# Refining a nanobody against an MpsC domain protein

The starting design was a 123-residue nanobody directed at a Na+-translocating membrane potential-generating system MpsC domain-containing protein from Cyanophyceae. All structures and binding effects described here were computed, and none was tested experimentally.

Target sequence: MHSQIEDFSNLEMILAERIQCLFINQLGHQPKDIYCRLLDKKLTIVVENAITKPEKLLISAGYKEIVEKARNSIEKILQPQLKQIIEEVTTSKISNILFATHLDTNYVSVIALFANKYGSSFKQKG

Starting nanobody: EVQLVESGGGVVQPGRSLRLSCAASGFTFSRSVMHWVRQAPGKGLEWIGNINPIGITRYNPSLKSLVTISRDDSTNTLYLQMNSLRAEDTAIYYCAREYFDPGSDDDGVLDYWGKGTLVTVSS

The two are predicted to dock like this:
């Protein structure tokens, strides 16, 4: 059978589940929803209710700039783990991951770009 | 047991097209990164390209306009379409499976290879 229509909904669902576990395990926080879309050699991830309770407390007390800086650092720490999750689930290498945290609207967006051109580098096993 | 069996090789005139097939068994083909590699007589191995489970292909830049890799996961079959064949395309063509290593900076090792199919482009 020729595949005429690409349907990645199963992979997208597995990704959302794995990323939810990442938030729980690393931040102790369960997002409301995680949406993943594989399209045109890109993965788009939207995390709703991504901001933790301590971060919300700080924002409400006027310390938004501290949360922005902390979130930037947290995302850098999480990036290798997210890359590994994406590569494990999709069996595809990532060339770049772009984060944007939206504190005012309480979501995180992520764009992951899959490697398009790779040098002809391979190793033959034994 | 993992097996990869190429077919579709033979003698073909320059300028013609040829499609090679690779029948896979003994592993979950639909979750595997698959490659095509060729070896011309007396030459080293030349990577042609690959295709991953989500259908993203990558090609050797010198060949990208001449070849197309596709897969049919329902029949566990990998394909290589070659167009506008030339004498320098004479080679043994192999399909291979990648041992995918997530998180690694390097491409994975090609751990299983087929026996190859010979394509001869006669002038």
């Amino acid at each position: 059978m020729h595949s005429q229509i690409e349907d990645f909904s199963n992979l997208e669902m597995i990704l959302a589940e794995r990323i939810q576990c990442l938030f729980i395990n690393q931040l102790g926080h369960q997002p409301k929803d995680i949406y993943c879309r594989l399209l045109d050699k890109k993965l788009t991830i939207v995390v709703e209710n991504a901001i933790t309770k301590p971060e919300k407390l700080l924002i409400s007390a006027g310390y938004k700039e501290i949360v922005e800086k902390a979130r930037n650092s947290i995302e850098k720490i999480l990036q290798p783990q997210l890359k590994q999750i994406i590569e494990e689930v999709t069996t595809s290498k990532i060339s770049n991951i772009l984060f944007a945290t939206h504190l005012d609207t309480n979501y995180v967006s992520v764009i992951a770009l899959f490697a398009n051109k790779y040098g002809s580098s391979f190793k033959q096993k034994g | 047991e993992v097996q990869l069996v190429e077919s579709g090789g033979g003698v073909v005139q320059p300028g013609r097209s040829l499609r090679l097939s690779c029948a896979a068994s003994g592993f979950t083909f639909s979750r595997s990164v698959m490659h095509w590699v060729r070896q011309a007589p007396g030459k080293g191995l030349e990577w042609i390209g690959n295709i991953n489970p989500i259908g993203i292909t990558r090609y050797n830049p010198s060949l990208k306009s001449l070849v197309t890799i596709s897969r049919d996961d329902s029949t566990n079959t990998l394909y290589l379409q070659m167009n506008s064949l030339r004498a320098e395309d004479t080679a043994i063509y192999y399909c291979a499976r990648e041992y995918f290593d997530p998180g690694s900076d390097d491409d994975g090792v090609l751990d299983y290879w087929g026996k190859g199919t010979l394509v001869t482009v006669s002038s």

Residues are numbered sequentially along each chain, without an antibody numbering scheme.

The nanobody sat on the target mainly through two loops. In CDR2, Ile54 and Ile56 covered a largely hydrophobic patch around target Phe114. In CDR3, residues 100 to 104 lay against target Glu87 and Lys93, combining side-chain packing with backbone hydrogen bonds. Framework residues Val37, Leu45 and Trp47 surrounded target Phe122.

Each step modified the baseline, meaning the best design so far.

## 1. Phe100 to Trp and Asp111 to Glu

Binder Phe100 rested against target Glu87, Thr91, Ser92 and Lys93, while binder Asp111 had no steady target contact. Carrying Trp100 and Glu111, the binder was predicted to attach less firmly.

No reliable binding arrangement emerged. The larger indole may have crowded its site, but the two substitutions could not be judged separately.

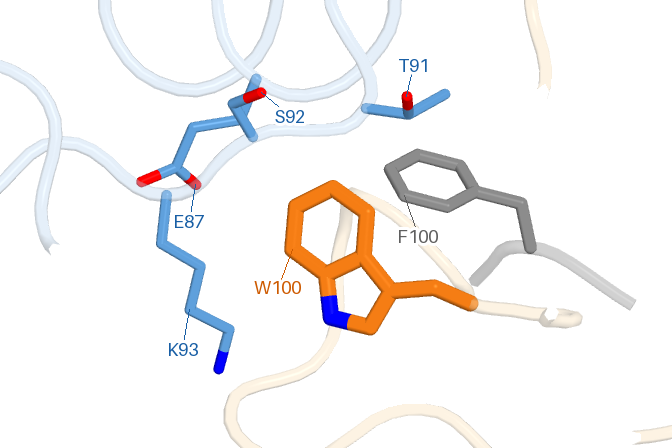
Phe100 to Trp, with the old side chain gray, the new one orange, and target Glu87, Thr91, Ser92 and Lys93 blue. Each close-up shows one of several predicted models, with close polar atoms joined by dashes; the description keeps to bonds found in a majority of the models.

## 2. Asp111 to Gly

Asp111, in CDR3 and without a regular target partner, was next changed alone. Following its replacement with glycine, predicted affinity decreased relative to the baseline.

The variant's placement was uncertain, and direct contacts did not explain the loss. Glycine may have made the loop too flexible.

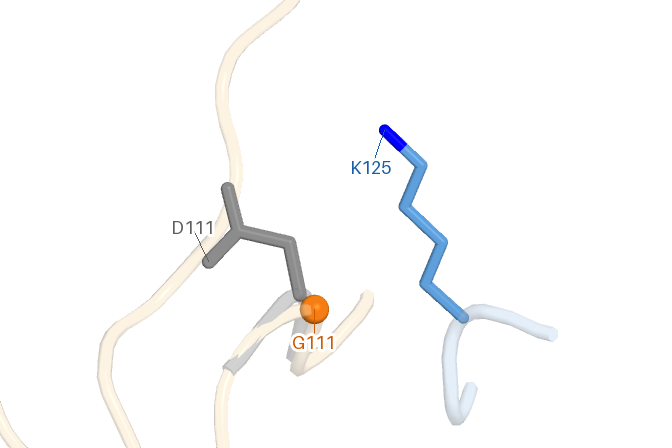
Asp111 to Gly, overlaid on the earlier pose near target Lys125.

## 3. Arg58, Gly103 and Ser104 to Asp

Binder Arg58 lay along target Asn116, Lys117 and Tyr118, while binder Gly103 and Ser104 made backbone hydrogen bonds to target Glu87 and Lys93, respectively. Applied to the baseline, the three aspartates were predicted to disfavor binding.

The complex was poorly defined. Added negative charge may have repelled target Glu87 or disturbed the already acidic CDR3, though no single substitution could be blamed.

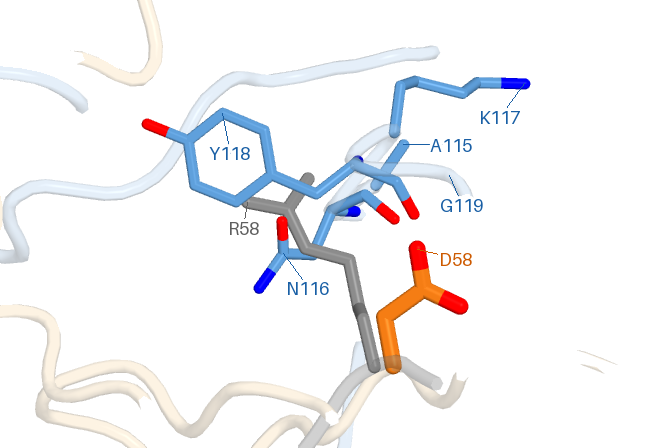
Arg58 to Asp beside target Asn116, Lys117 and Tyr118.

## 4. Pro53 to Asn

Pro53 in CDR2 touched target Thr91. With asparagine in its place, the binder's hold was expected to loosen.

New contacts could not be assigned. Proline restricts the backbone, so it plausibly helped position the neighboring Ile54 as well as supplying its own contact.

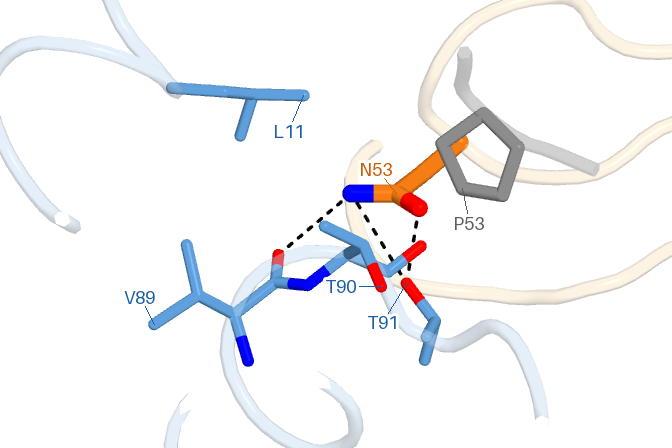
Pro53 to Asn near target Leu11, Val89, Thr90 and Thr91.

## 5. Pro102 to Arg

Binder Pro102 leaned on Glu87 and Glu88 in a target helix. The Arg102 form was predicted to perform worse than the baseline.

It found no dependable placement. Although arginine might seem suited to two glutamates, its bulk may have outweighed any charge attraction.

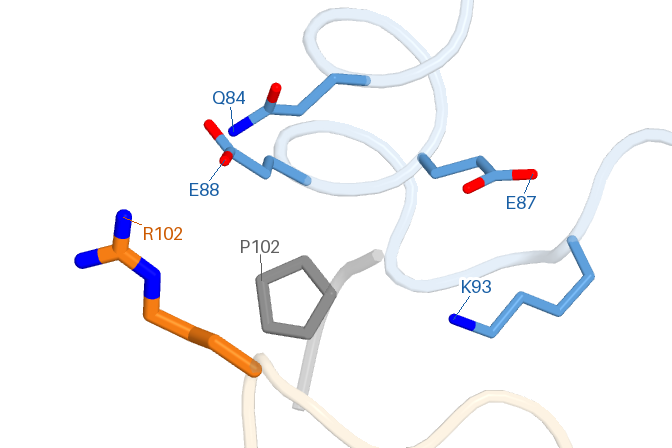
Pro102 to Arg beside target Gln84, Glu87, Glu88 and Lys93.

## 6. Ile56 to Gln

Ile56 in CDR2 contacted target Lys41 and Phe114. Glutamine was evaluated here and hurt predicted binding.

The resulting interface was unresolved. A polar amide was probably a poorer partner for an aromatic ring and the hydrocarbon stem of a lysine.

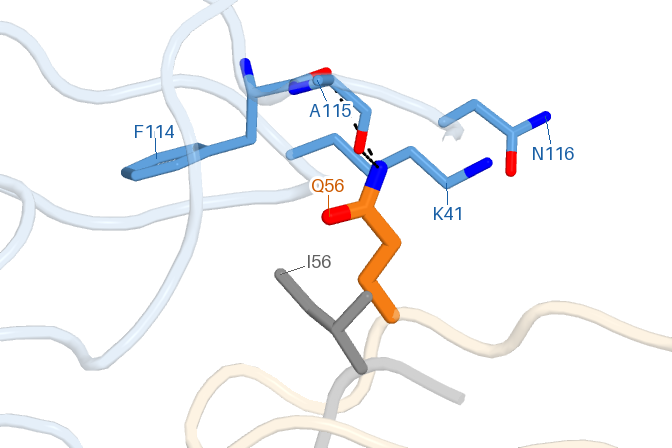
Ile56 to Gln near target Lys41, Phe114 and Asn116.

## 7. Ile54 to Leu and Arg58 to Lys

Binder Ile54 nestled among target Phe8, Leu38, Thr90 and Phe114, and binder Arg58 ran along target Asn116 to Tyr118. Carrying Leu54 and Lys58, the binder was predicted to attach far more firmly, and it became the baseline.

Leu54 touched target Phe8, Ser92 and Phe114. Lys58 met target Asn116 and hydrogen-bonded to the backbone of target Tyr118. That tyrosine also gained packing from binder His35 and a backbone hydrogen bond from binder Gly108, while binder Asn50 bonded to target Asn116. Changing shape while preserving hydrophobicity and charge may have let the loops settle better, but neither substitution was tested alone.

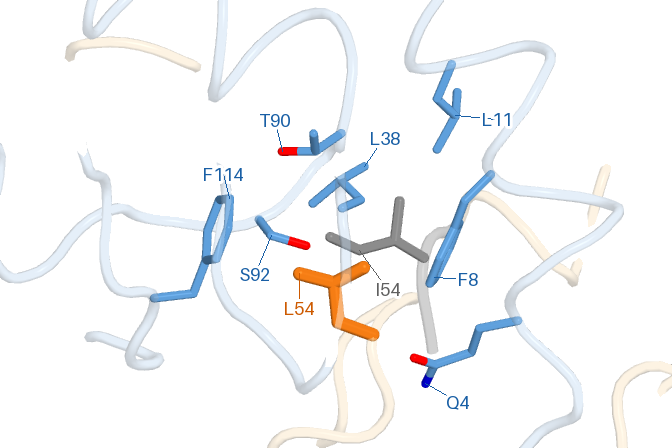
Ile54 to Leu among target Phe8, Leu38, Thr90, Ser92 and Phe114.

## 8. Phe100 to Asn and Asp101 to Thr

Binder Phe100 covered target Glu87 and Thr91 to Lys93, and binder Asp101 made a backbone hydrogen bond to that lysine. Following the change to Asn100 and Thr101, predicted affinity fell far below the baseline.

No convincing complex was obtained. Loss of the broad aromatic surface was a plausible cause, although the branched threonine could also have altered the loop.

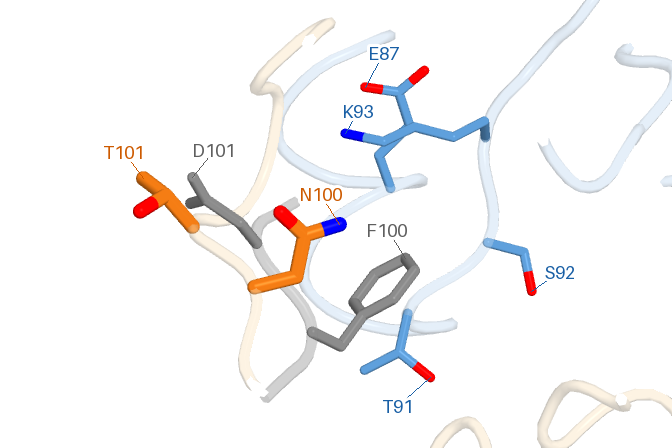
Phe100 to Asn and Asp101 to Thr beside target Glu87, Thr91, Ser92 and Lys93.

## 9. Ser104 to Gln

Ser104 in CDR3 held target Lys93 through a backbone hydrogen bond. Applied to the baseline, glutamine favored predicted binding and was carried forward.

The backbone bond persisted. Target Lys117 gained a salt bridge with binder Asp105 and a hydrogen bond between its backbone and binder Asn50. Meanwhile, target Tyr118 lost packing from binder His35 and Glu98, along with its bond to binder Lys58. The benefit therefore seemed indirect, perhaps arising from a shift of the loop.

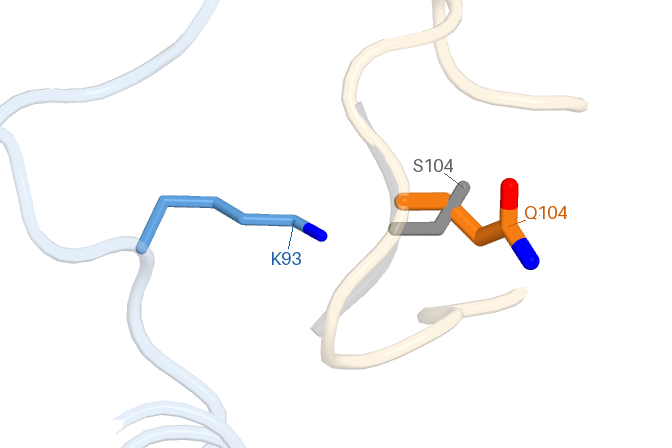
Ser104 to Gln beside target Lys93.

## 10. Pro102 to Ser

Binder Pro102 still rested on target Glu87 and Glu88. With serine present, the binder's hold was expected to stay about the same, so the baseline kept proline.

Serine touched both glutamates, suggesting that a compact residue sufficed. Binder Asp107 and Gly108 gained contacts with target Tyr118, possibly offsetting the loss of the salt bridge to target Lys117 and of packing against target Lys123 and Gln124.

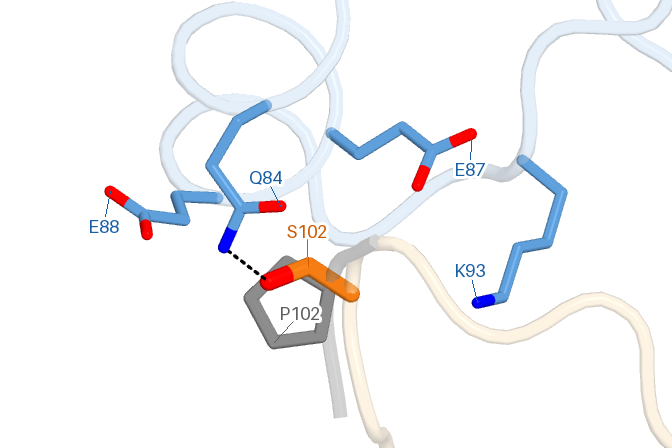
Pro102 to Ser near target Gln84, Glu87, Glu88 and Lys93.

## 11. Asn52 to Ser, Gly103 to Leu and Asp111 to Thr

Binder Asn52 hydrogen-bonded to target Ser92 and Asn116. In CDR3, Gly103 made a backbone bond to target Glu87, and Asp111 only grazed target Lys125. The triply substituted form was predicted to perform far worse than the baseline.

Its position on the target was unclear. Serine may have been too short to bridge both partners, or leucine may have strained a turn suited to glycine. A contribution from threonine could not be excluded.

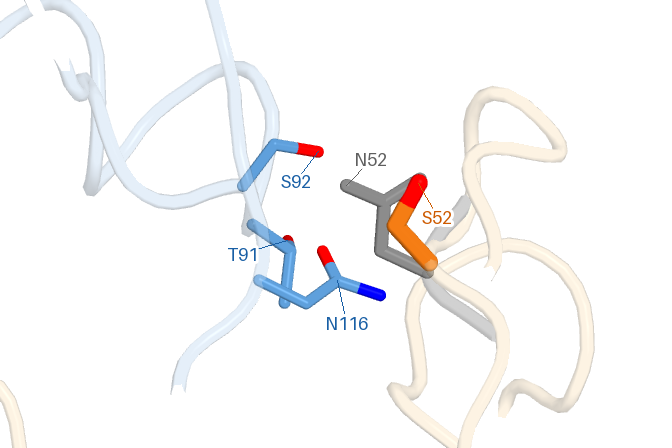
Asn52 to Ser, overlaid on the earlier pose near target Thr91, Ser92 and Asn116.

## 12. Leu54 to Ile, Pro102 to Phe and Gln104 to Ser

Binder Leu54 touched target Phe8, Ser92 and Phe114. In CDR3, Pro102 met target Glu87 and Glu88, and Gln104 made the backbone bond to target Lys93. The two reversions were evaluated together with Phe102, and the combination greatly hurt predicted binding.

The model offered no trustworthy contacts. Crowding by phenylalanine would fit the earlier results with arginine and serine at position 102, though the reversions might also have contributed.

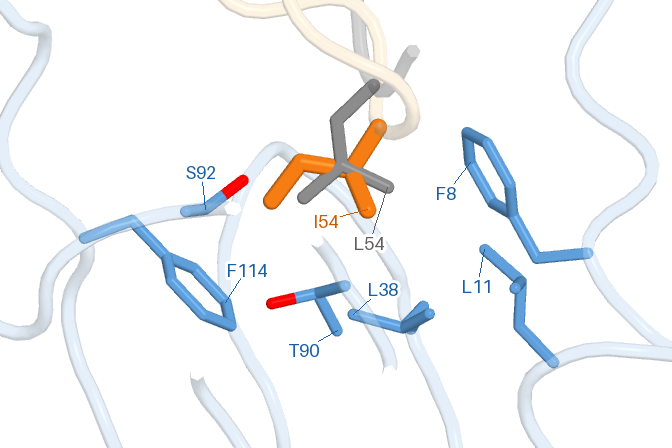
Leu54 to Ile among target Phe8, Leu11, Leu38, Thr90, Ser92 and Phe114.

## 13. Gly55 to Ser and Phe100 to Ala

Binder Gly55 formed a backbone hydrogen bond to target Lys41, while binder Phe100 spanned target Glu87 and Thr91 to Lys93. Carrying Ser55 and Ala100, the binder was predicted to attach far less firmly.

It adopted no clear bound orientation. Alanine probably left the ring's packing surface uncovered, and serine may additionally have constrained the CDR2 turn.

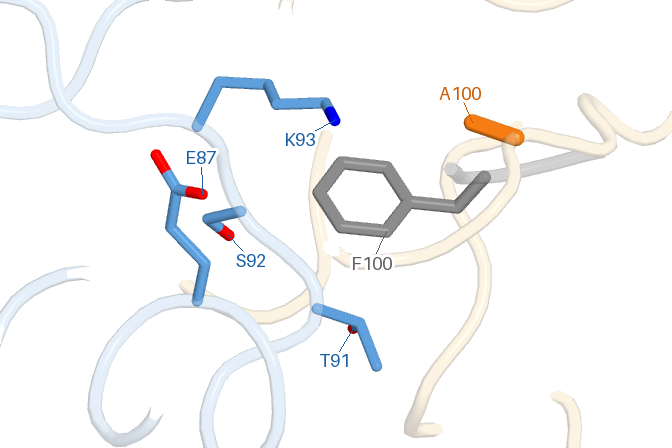
Phe100 to Ala beside target Glu87, Thr91, Ser92 and Lys93.

## 14. Asn52 to Lys

Asn52 in CDR2 linked target Ser92 and Asn116 through hydrogen bonds. Following its replacement with lysine, predicted affinity decreased sharply from the baseline.

The new geometry remained uncertain. Asparagine's compact amide both donates and accepts hydrogen bonds, whereas the longer lysine only donates, and probably could not reproduce the link.

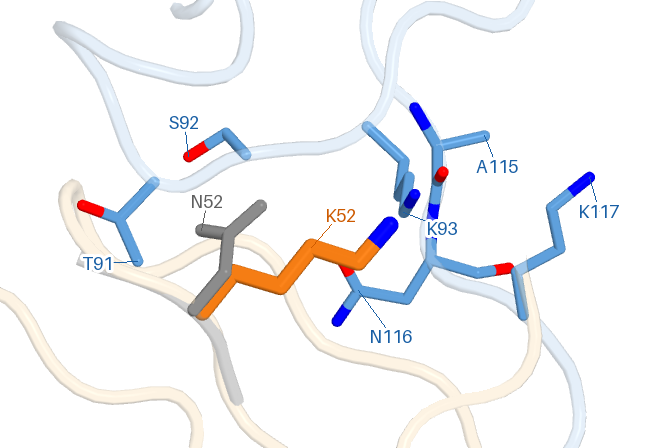
Asn52 to Lys, overlaid on the earlier pose near target Ser92, Lys93, Asn116 and Lys117.

## 15. Leu54 to Ile, Asp101 to Arg and Gln104 to Ser

Binder Leu54 lay against target Phe8, Ser92 and Phe114, while binder Asp101 and Gln104 both made backbone hydrogen bonds to target Lys93. Applied together, Ile54, Arg101 and Ser104 favored predicted binding and formed the new baseline.

Ile54 kept leucine's partners and added target Leu38, and both backbone bonds survived. Binder Leu45, Asn52 and Asp107 gained packing against target Ser121, Ser92 and Tyr118, respectively. Binder Val37 and Trp47 left target Phe122, and the salt bridge to target Lys117 disappeared.

Because position 101 bonded through its backbone, it could apparently tolerate a charge reversal. Arginine may have eased repulsion within the acidic CDR3, but its effect was not isolated.

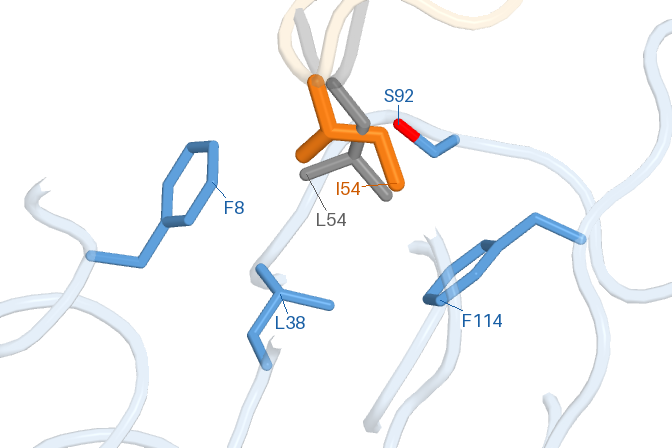
Leu54 to Ile beside target Phe8, Leu38, Ser92 and Phe114.

## The resulting design

The best design came from step 15: EVQLVESGGGVVQPGRSLRLSCAASGFTFSRSVMHWVRQAPGKGLEWIGNINPIGITKYNPSLKSLVTISRDDSTNTLYLQMNSLRAEDTAIYYCAREYFRPGSDDDGVLDYWGKGTLVTVSS

It was predicted to bind far better than the starting nanobody, with a confidently modeled interface. Since positions 54 and 104 had reverted, only Arg58 to Lys and Asp101 to Arg remained.

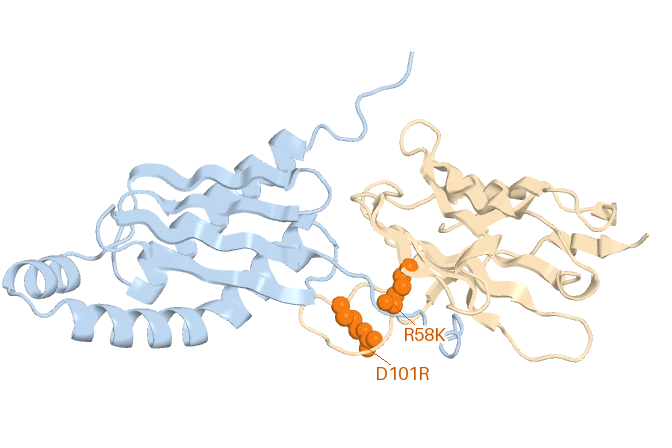
The final complex, with the target pale blue, the binder pale orange, and the changed side chains Lys58 and Arg101 as orange spheres.

## What this target wants from a binder

In CDR2, the predictions favored aliphatic side chains against the target's Phe8 and Phe114 patch: isoleucine or leucine at 54, and isoleucine at 56. Around them, the best design kept Asn52 bridging target Ser92 and Asn116, Pro53 and Gly55 in the turn, and a positively charged Lys58 along target Asn116 to Tyr118.

In CDR3, they favored phenylalanine at 100, a compact proline or serine at 102, and a backbone able to reach target Glu87 and Lys93. Gly103 was present in every improved design, while positions 101 and 104 accepted different side chains with their backbone bonds intact.

The predictions argued against lysine at binder position 52, asparagine at 53, glutamine at 56, bulky residues at 102 and glycine at 111. Replacing Phe100 or adding several aspartates also looked unfavorable, although that evidence came only from combined substitutions.